# Designing a minibinder against a histidine kinase dimerisation domain

Target: MELEPISRKAYAFAEIKSKSGIPWRGAIISHRLETPFDSIESALEYMNLLLEATRESQEQVETEIVRTDSRLARRKQALQLVSHKLAKLSSHIATSRCILNDLRMLRRLLLEERKPPEDPSIA

Starting binder: MDKIEELIEVFEEIVKDMLELRKDLREVADDDDDDDDFLDNFSFLSAAIEAILDFFEVLLREFGGEDPDEADEYLEQAEEFAEAFRRVR

Here is the predicted structure of the unmutated complex.
């Protein structure tokens, strides 16, 4: 396995985003980091975008549930299950953001340990 | 690092949720002739799975190293899942 999957991933990600029927918020993507801490920061930004897309999809599903004829019980049940899974997915995405933030803080502490920029309050 | 293992577990739950969503979306689409348009609204799931797989690799390489066999197992499962999800699309 090569160490060049990042450029492949970025290309594939851009292709999928442009072909999808669900538009991403382009302005939010421009906030991704470009340099040494980019992996964790990119994941945080992506999880933010993913949570927003998931919530919008859940809103669309909830609207479809209301519009579905009550005689189509199987379709209404399937839509309700999709809405439930989207809520569960949103909860897991929010949890991943908390863990990524913790990892970012841990990585920052490790870098300070290796390269101590003197903080006057700790020095 | 316990935080890395926690993240891996949550990412696995996210991937599992997305797999179950795909199954449930197929059931909805089978009831309607507009299923291609409805499924297109969820095409972001495929991109998200691939992004999560890519983040797995980066995180394991940067913070992992306790058990490389376990890391390879997770990456193999995630890649197999992404390929299957891309086929169904």
């Amino acid at each position: 396995m090569e160490l060049e999957p990042i450029s492949r991933k970025a290309y594939a990600f851009a292709e999928i985003k442009s072909k999808s029927g669900i538009p991403w918020r382009g302005a939010i993507i421009s906030h991704r980091l470009e340099t040494p801490f980019d992996s964790i920061e990119s994941a945080l930004e992506y999880m933010n975008l993913l949570l927003e897309a998931t919530r919008e999809s859940q809103e669309q599903v909830e609207t479809e549930i209301v519009r579905t004829d009550s005689r189509l019980a199987r379709r209404k049940q399937a839509l309700q299950l999709v809405s439930h899974k989207l809520a569960k997915l949103s909860s897991h995405i929010a949890t991943s953001r908390c863990i990524l933030n913790d990892l970012r803080m841990l990585r920052r502490l490790l870098l300070e340990e290796r390269k101590p920029p003197e903080d006057p309050s700790i020095a | 690092m316990d935080k890395i293992e926690e993240l891996i577990e949550v990412f696995e739950e996210i991937v599992k949720d997305m797999l179950e969503l795909r199954k449930d979306l197929r059931e909805v689409a089978d009831d309607d002739d507009d299923d291609d348009d409805f499924l297109d609204n969820f095409s972001f799931l495929s991109a998200a799975i691939e992004a999560i797989l890519d983040f797995f690799e980066v995180l394991l390489r940067e913070f992992g190293g306790e058990d490389p066999d376990e890391a390879d197992e997770y990456l193999e499962q995630a890649e197999e899942f992404a390929e299957a999800f891309r086929r169904v699309r």

The target was an Acidobacteriota protein containing a signal transduction histidine kinase dimerisation/phosphoacceptor domain, possibly represented here by just one domain. Helix 1 of the 89-residue binder lay along a target strip running from R75 to L103, where aliphatic side chains alternated with polar ones such as K85 and H92. Helix 2 covered a neighbouring face around the target's Y46, L50 and S57.

All structures and binding effects described here were computed, with none measured experimentally. In each round, a script changed the parent, meaning the best design so far. Changed residues belong to the binder, and their contact partners to the target. Changes came in pairs, so explanations are inferences.

## Round 1: L21I and N41I

L21 on helix 1 rested against the target's V82, K85 and L86, while N41 on helix 2 only grazed S57 and Q60. The pair was predicted to improve binding and became the parent.

In a shifted pose, I21 traded V82 for L89, and I41 packed against S57 and Q60. Replacing an amide with a branched hydrocarbon may have filled space beside helix 2, though either change could have supplied the gain.

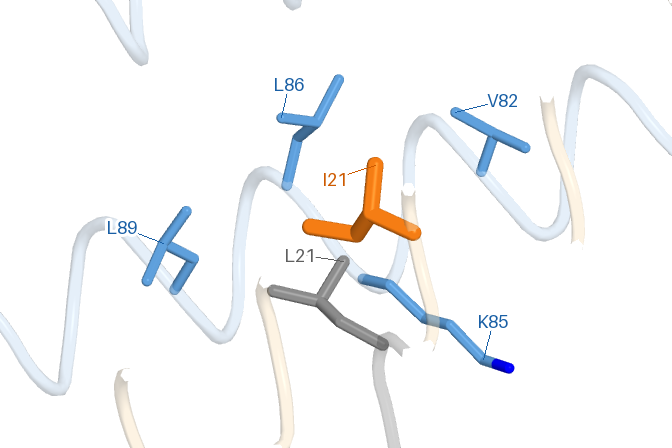
L21I beside target V82, K85, L86 and L89, with the old side chain gray, the new one orange and target residues blue. Dashes in these pictures mark polar contacts in a single prediction; the discussion ignores those that don't recur across predictions.

## Round 2: V10I and F38K

V10 on helix 1 touched the target's T95, S96 and I99, and F38 on helix 2 leaned on E64. This variant underperformed in silico and was dropped.

I10 added H92 to its partners, but K38 found no stable contact, despite the acidic E64 nearby. Losing nonpolar packing at position 38 was a plausible cost.

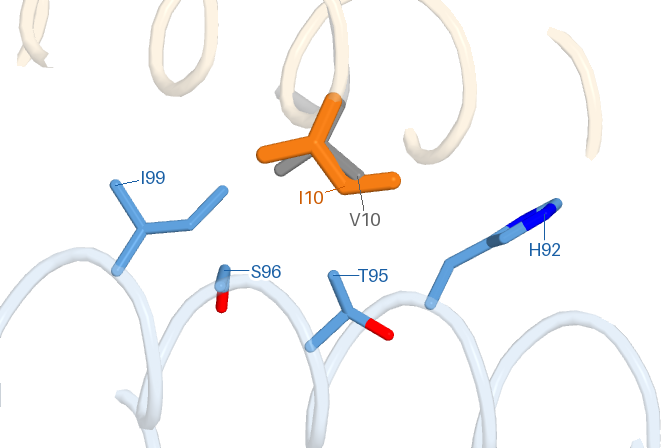
V10I with target H92, T95, S96 and I99.

## Round 3: L7F and R61A

L7 on helix 1 nestled among the target's I99, L100 and L103; R61 on helix 2 had no lasting partner. The result was a large predicted loss.

F7 reached S96 but left L103, and A61 made no steady contact. The binder shifted, separating its F11 from the target's M47 and its F44 from T54. A rigid ring may have fitted this aliphatic patch poorly.

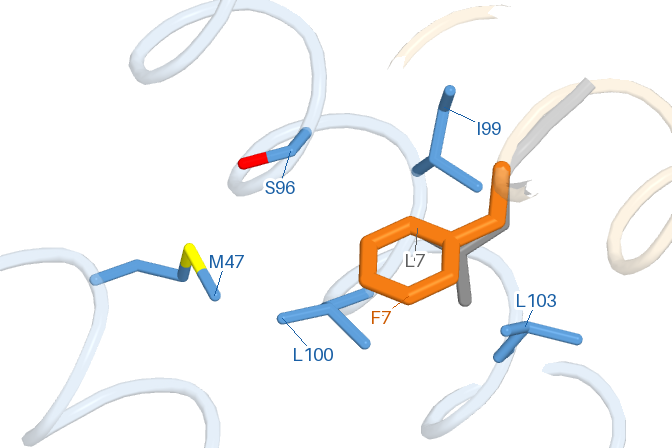
L7F among target M47, S96, I99, L100 and L103.

## Round 4: L45Y and L59Y

Neither of these helix 2 leucines contacted the target consistently. Replacing both with tyrosine was expected to hurt binding.

Y45 merely brushed T54, and Y59 gained no partner. The binder's V10 lost I99, and its F44 lost L50. The larger rings may have disturbed the binder's own packing, displacing interface residues indirectly.

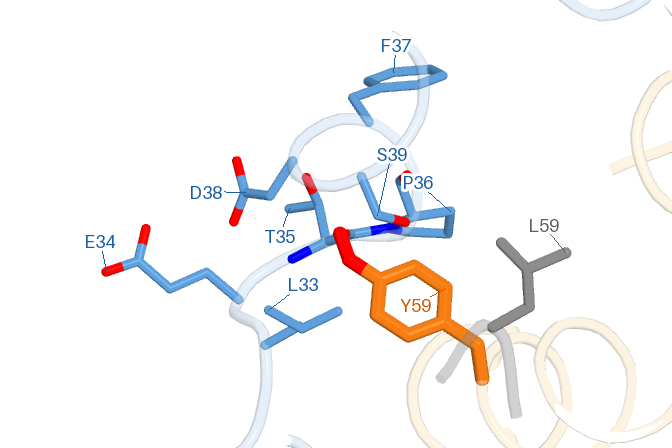
L59Y near target residues L33 to S39, with the old binder overlaid on the new pose.

## Round 5: E13D and I14Y

On helix 1, E13 lay against the target's H92, and I14 sat among L89, H92 and I93. The changes were predicted to impair binding severely.

The complex could not be modelled reliably, so new contacts were unknown. Tyrosine may have been too large for the space around I14, or aspartate too short to lie along H92.

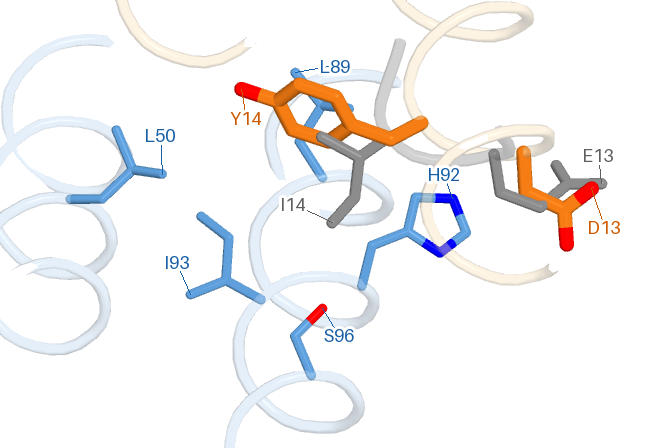
I14Y and E13D with target L50, L89, H92, I93 and S96.

## Round 6: L25K and E50D

L25 on helix 1 covered the target's V82, whereas E50 on helix 2 skimmed K17 and I22. The variant fell far below the parent in silico.

No trustworthy pose emerged. Putting a charge against nonpolar V82 seemed a likelier problem than shortening a peripheral acid, but the two were not separated.

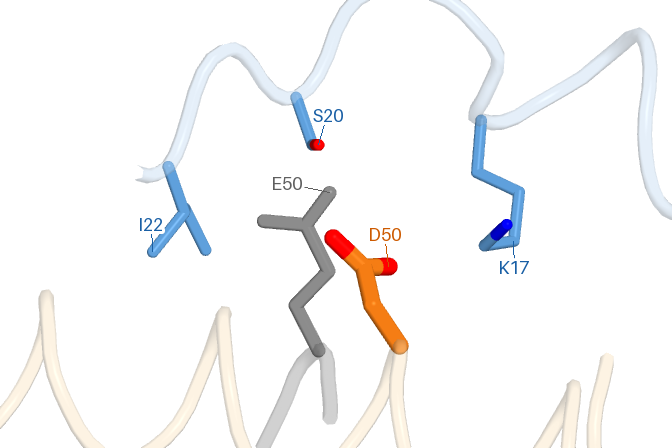
E50D near target K17, S20 and I22, with the variant overlaid on the parent's pose.

## Round 7: E6R and L25Y

Both sites were on helix 1, where E6 lightly touched the target's I99 and L25 packed against V82. A large predicted loss followed.

R6 remained marginal at I99, while Y25 kept only a glancing contact with V82. The bigger side chain thus packed less, suggesting that shape mattered here. The charge reversal at position 6 may also have contributed.

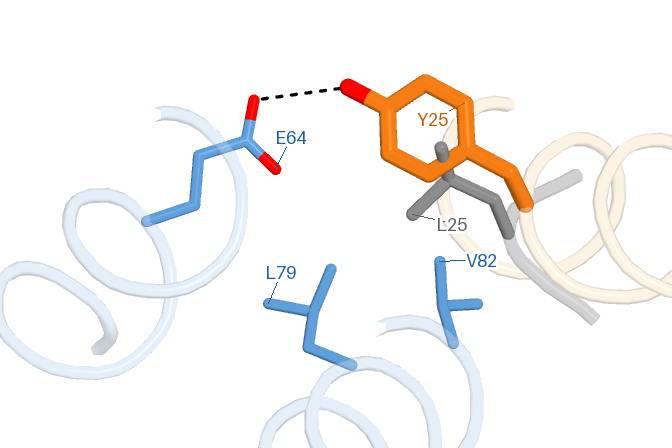
L25Y with target E64, L79 and V82.

## Round 8: D24P and R61Y

D24 on helix 1 formed a salt bridge with the target's K85, and R61 had no regular partner. Together the changes were expected to hurt binding.

P24 touched A78, L81 and V82, but the salt bridge disappeared and the binder's I21 lost L89. Y61 stayed unengaged. Proline, lacking a backbone NH, may also have strained the helix.

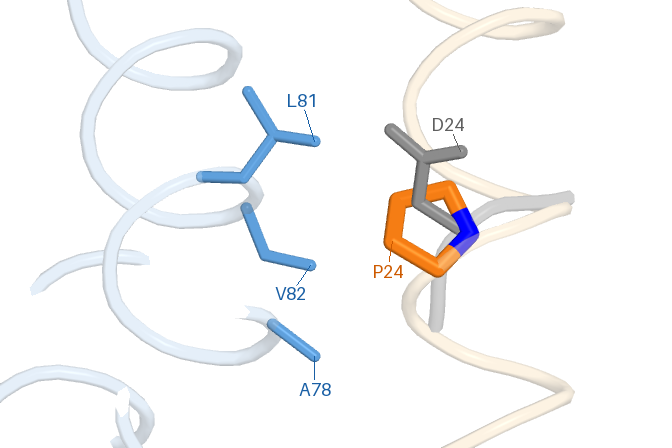
D24P beside target A78, L81 and V82, with the old binder overlaid on the new pose.

## Round 9: D24Y and A51M

D24 paired with the target's K85, while A51 on helix 2 sat against Y46. This combination underperformed badly in silico.

Y24 packed against L81, V82 and K85, and M51 reached F13 and K17 as well as Y46. However, the salt bridge was gone, and the binder's V10 and I21 lost I99 and L89, respectively. As in round 8, added packing apparently could not replace the charge pair; methionine's bulk may also have displaced the binder.

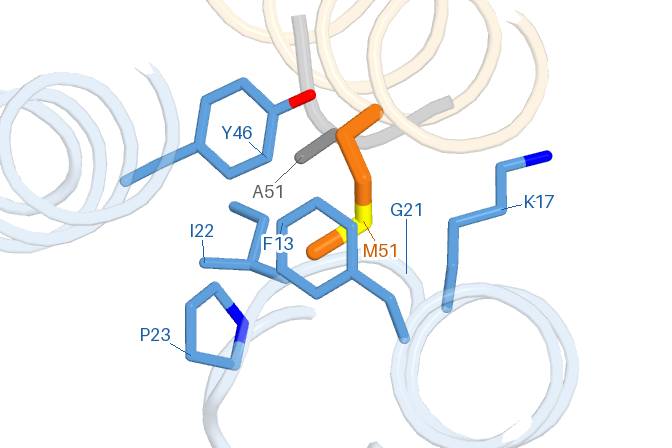
A51M with target F13, K17, I22 and Y46.

## Round 10: D17N and M18L

On helix 1, D17 made a salt bridge with the target's K88, hydrogen-bonded to H92 and touched L89. M18 spanned L50 and L89. The pair was predicted to impair binding.

Neutral N17 lost both polar interactions, barely reaching L89 and H92, while L18 retained only L89. These conservative changes removed charge and reach, either of which could explain the loss.

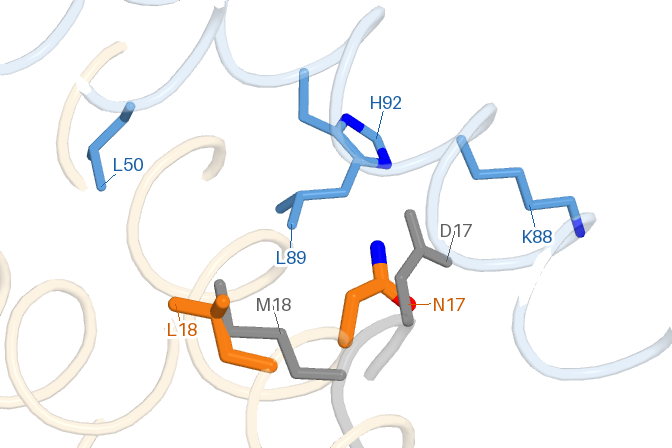
D17N and M18L with target L50, K88, L89 and H92.

## Round 11: L7Y and R86K

L7 contacted the target's I99, L100 and L103, and R86 on helix 3 touched I16. The outcome was a predicted loss.

Like phenylalanine earlier, Y7 exchanged L103 for S96, again suggesting that a ring fitted less well than leucine. K86 also lost hold of I16, so position 7 might not have been solely responsible.

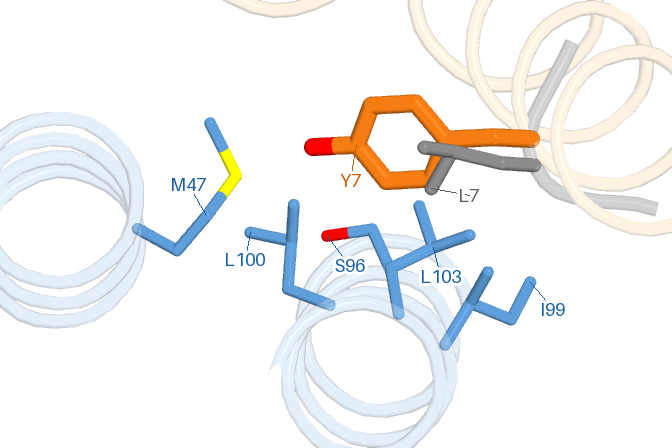
L7Y among target M47, S96, I99, L100 and L103.

## Round 12: K3A and F44L

K3 on helix 1 formed a salt bridge with the target's D102 and touched L103. F44 on helix 2 covered L50, A53 and T54. Predicted binding was essentially unchanged, and the parent stayed.

A3 kept L103, while L44 kept L50 and A53. The terminal salt bridge therefore looked dispensable, and leucine seemed to preserve enough nonpolar packing at position 44.

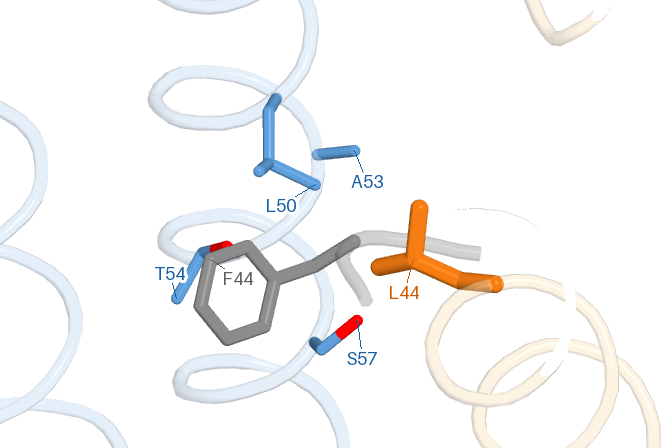
F44L with target L50, A53, T54 and S57, with the old binder overlaid on the new pose.

## Round 13: F44T and G65W

F44 lay over the target's L50, A53 and T54; G65, also on helix 2, had no persistent contact. The variant was expected to bind less well than the parent.

T44 scarcely reached A53, and W65 found no partner. Unlike leucine, threonine was probably too small and polar to cover this patch, although tryptophan could have carried its own cost.

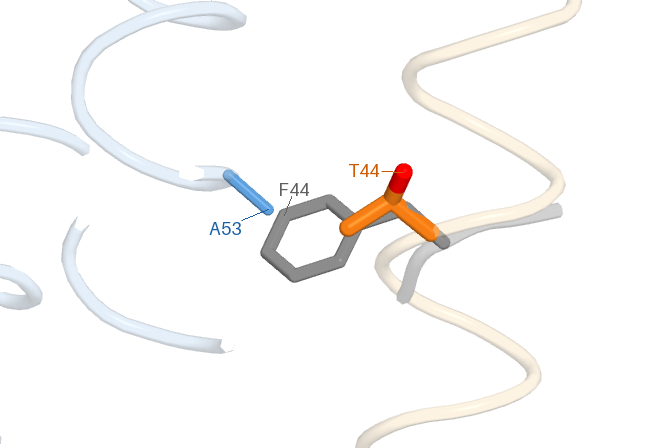
F44T beside target A53, with the old binder overlaid on the new pose.

## Round 14: E20G and L25I

On helix 1, E20 formed a salt bridge with the target's K85, and L25 rested on V82. These changes were predicted to impair binding sharply.

I25 still packed against V82, but G20 hardly touched K85. Glycine removed a charge pair and probably loosened the helix, making it the stronger suspect without clearing isoleucine.

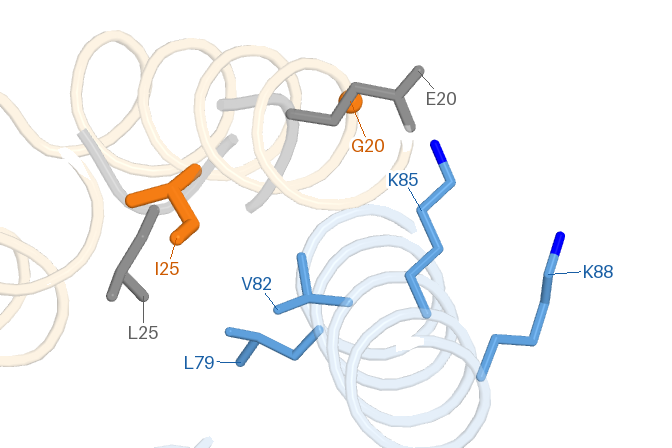
L25I and E20G with target L79, V82, K85 and K88.

## Round 15: M18K and V28A

M18 bridged the target's L50 and L89. Farther along helix 1, V28 packed against R75, A78 and L79 and made a backbone hydrogen bond to R75. The predicted loss was large.

K18 had no stable partner, A28 retained only L79, and the binder's F44 slipped off L50 and T54. A charge between leucines and a smaller side chain at position 28 probably both weakened packing.

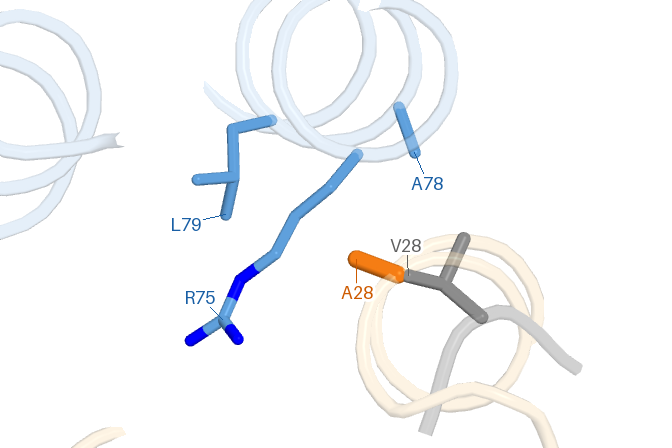
V28A with target R75, A78 and L79, with the old binder overlaid on the new pose.

## Round 16: E20H and A48P

E20 paired with the target's K85, and A48 on helix 2 touched L50. The variant underperformed in silico.

H20 lay against K85 without a salt bridge, while P48 still contacted L50. Losing the acid was a plausible cost, as in round 14, and proline may have distorted helix 2.

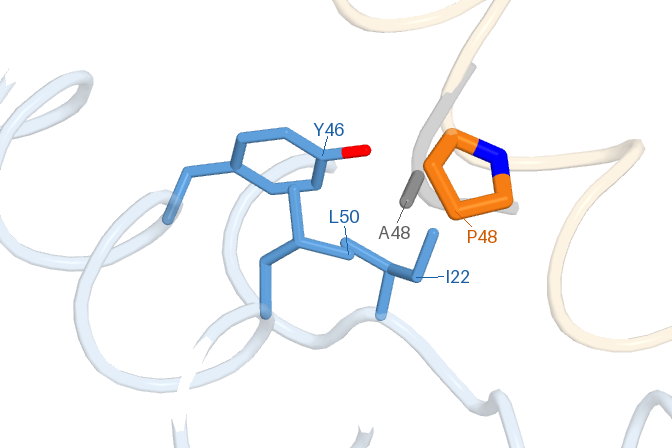
A48P near target I22, Y46 and L50.

## Round 17: F63M and L75E

F63 on helix 2 had no steady target contact, and L75 on helix 3 touched the target's K9. The variant performed about level with the parent in silico and was not adopted.

Neither M63 nor E75 engaged the target consistently. The contact with K9 apparently contributed little.

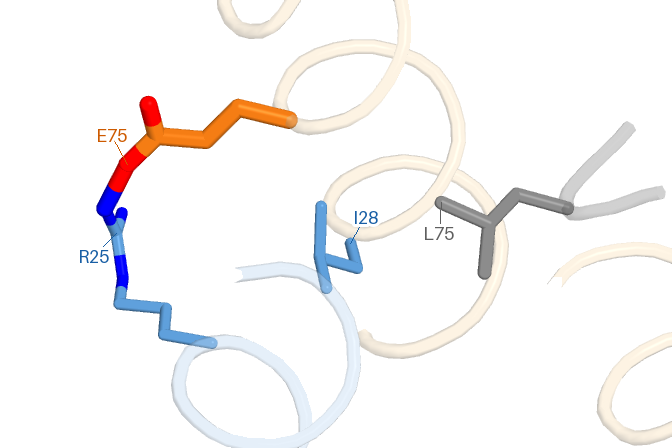
L75E near target R25 and I28, with the old binder overlaid on the new pose.

## Round 18: E13A and A48K

E13 rested on the target's H92, and A48 on L50. The pair was expected to hurt binding greatly.

No dependable pose was obtained. Lysine may have crowded a nonpolar space suited to alanine. Alternatively, shortening E13 may have mattered, since round 5 also did so and likewise yielded no reliable pose.

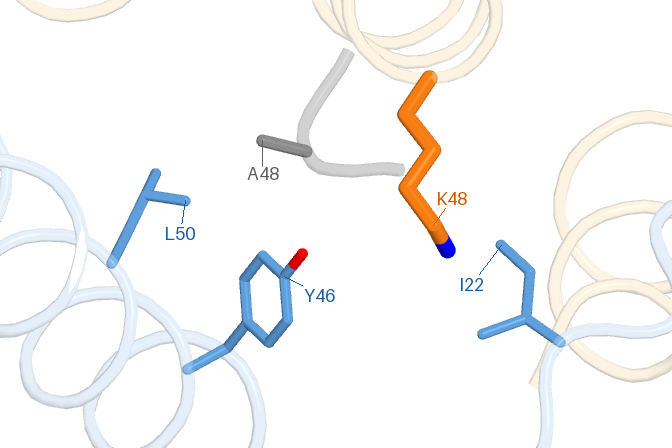
A48K near target I22, Y46 and L50, with the variant overlaid on the parent's pose.

## Round 19: F38L and A51N

On helix 2, F38 leaned on the target's E64, and A51 touched Y46. The pair outperformed the parent in silico and was carried forward.

L38 packed against L79, and N51 hydrogen-bonded to Y46 while maintaining its packing. The shifted pose also relieved a close approach between the binder's D37 and the target's E64, both acidic. Leucine offered a nonpolar match that lysine had not, and asparagine a hydrogen bond that methionine had not; neither was tested alone.

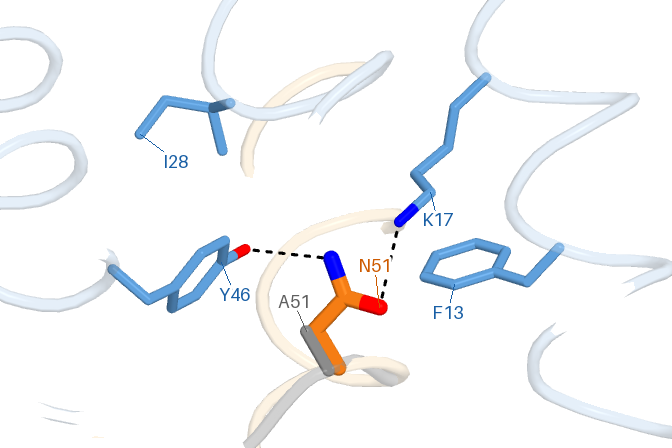
A51N with target F13, K17, I28 and Y46, with the old binder overlaid on the new pose.

## The best design

Final binder: MDKIEELIEVFEEIVKDMLEIRKDLREVADDDDDDDDLLDIFSFLSAAIENILDFFEVLLREFGGEDPDEADEYLEQAEEFAEAFRRVR

This design carried L21I, F38L, N41I and A51N. It far outperformed the starting binder in silico, with a confidently modelled interface.

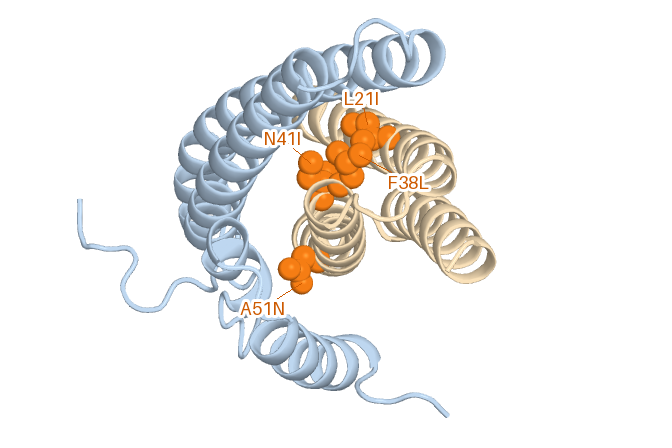
The final complex, with the target pale blue, the binder pale orange and the side chains changed from the start shown as orange spheres.

## What this target wants

The predictions favored aliphatic side chains along binder helix 1: L7 against the target's I99 and L100, I14 and I21 around L89, M18 between L50 and L89, L25 on V82, and V28 by L79. Beside these, they favored acids at binder positions 17, 20 and 24, facing the target's K88 and K85, and glutamate at 13 against H92.

On helix 2, the preferred combination was leucine at 38, isoleucine at 41, phenylalanine or leucine at 44, alanine at 48, and asparagine at 51 to hydrogen-bond with the target's Y46. The binder's K3 and its helix 3 residue L75 appeared less important.

The predictions disfavored aromatic rings at binder positions 7, 14 and 25, lysine at nonpolar contacts, loss of the acids facing K85 and K88, and new prolines or glycines within the interface helices. All these preferences came from paired changes, so each single-position assignment remained tentative.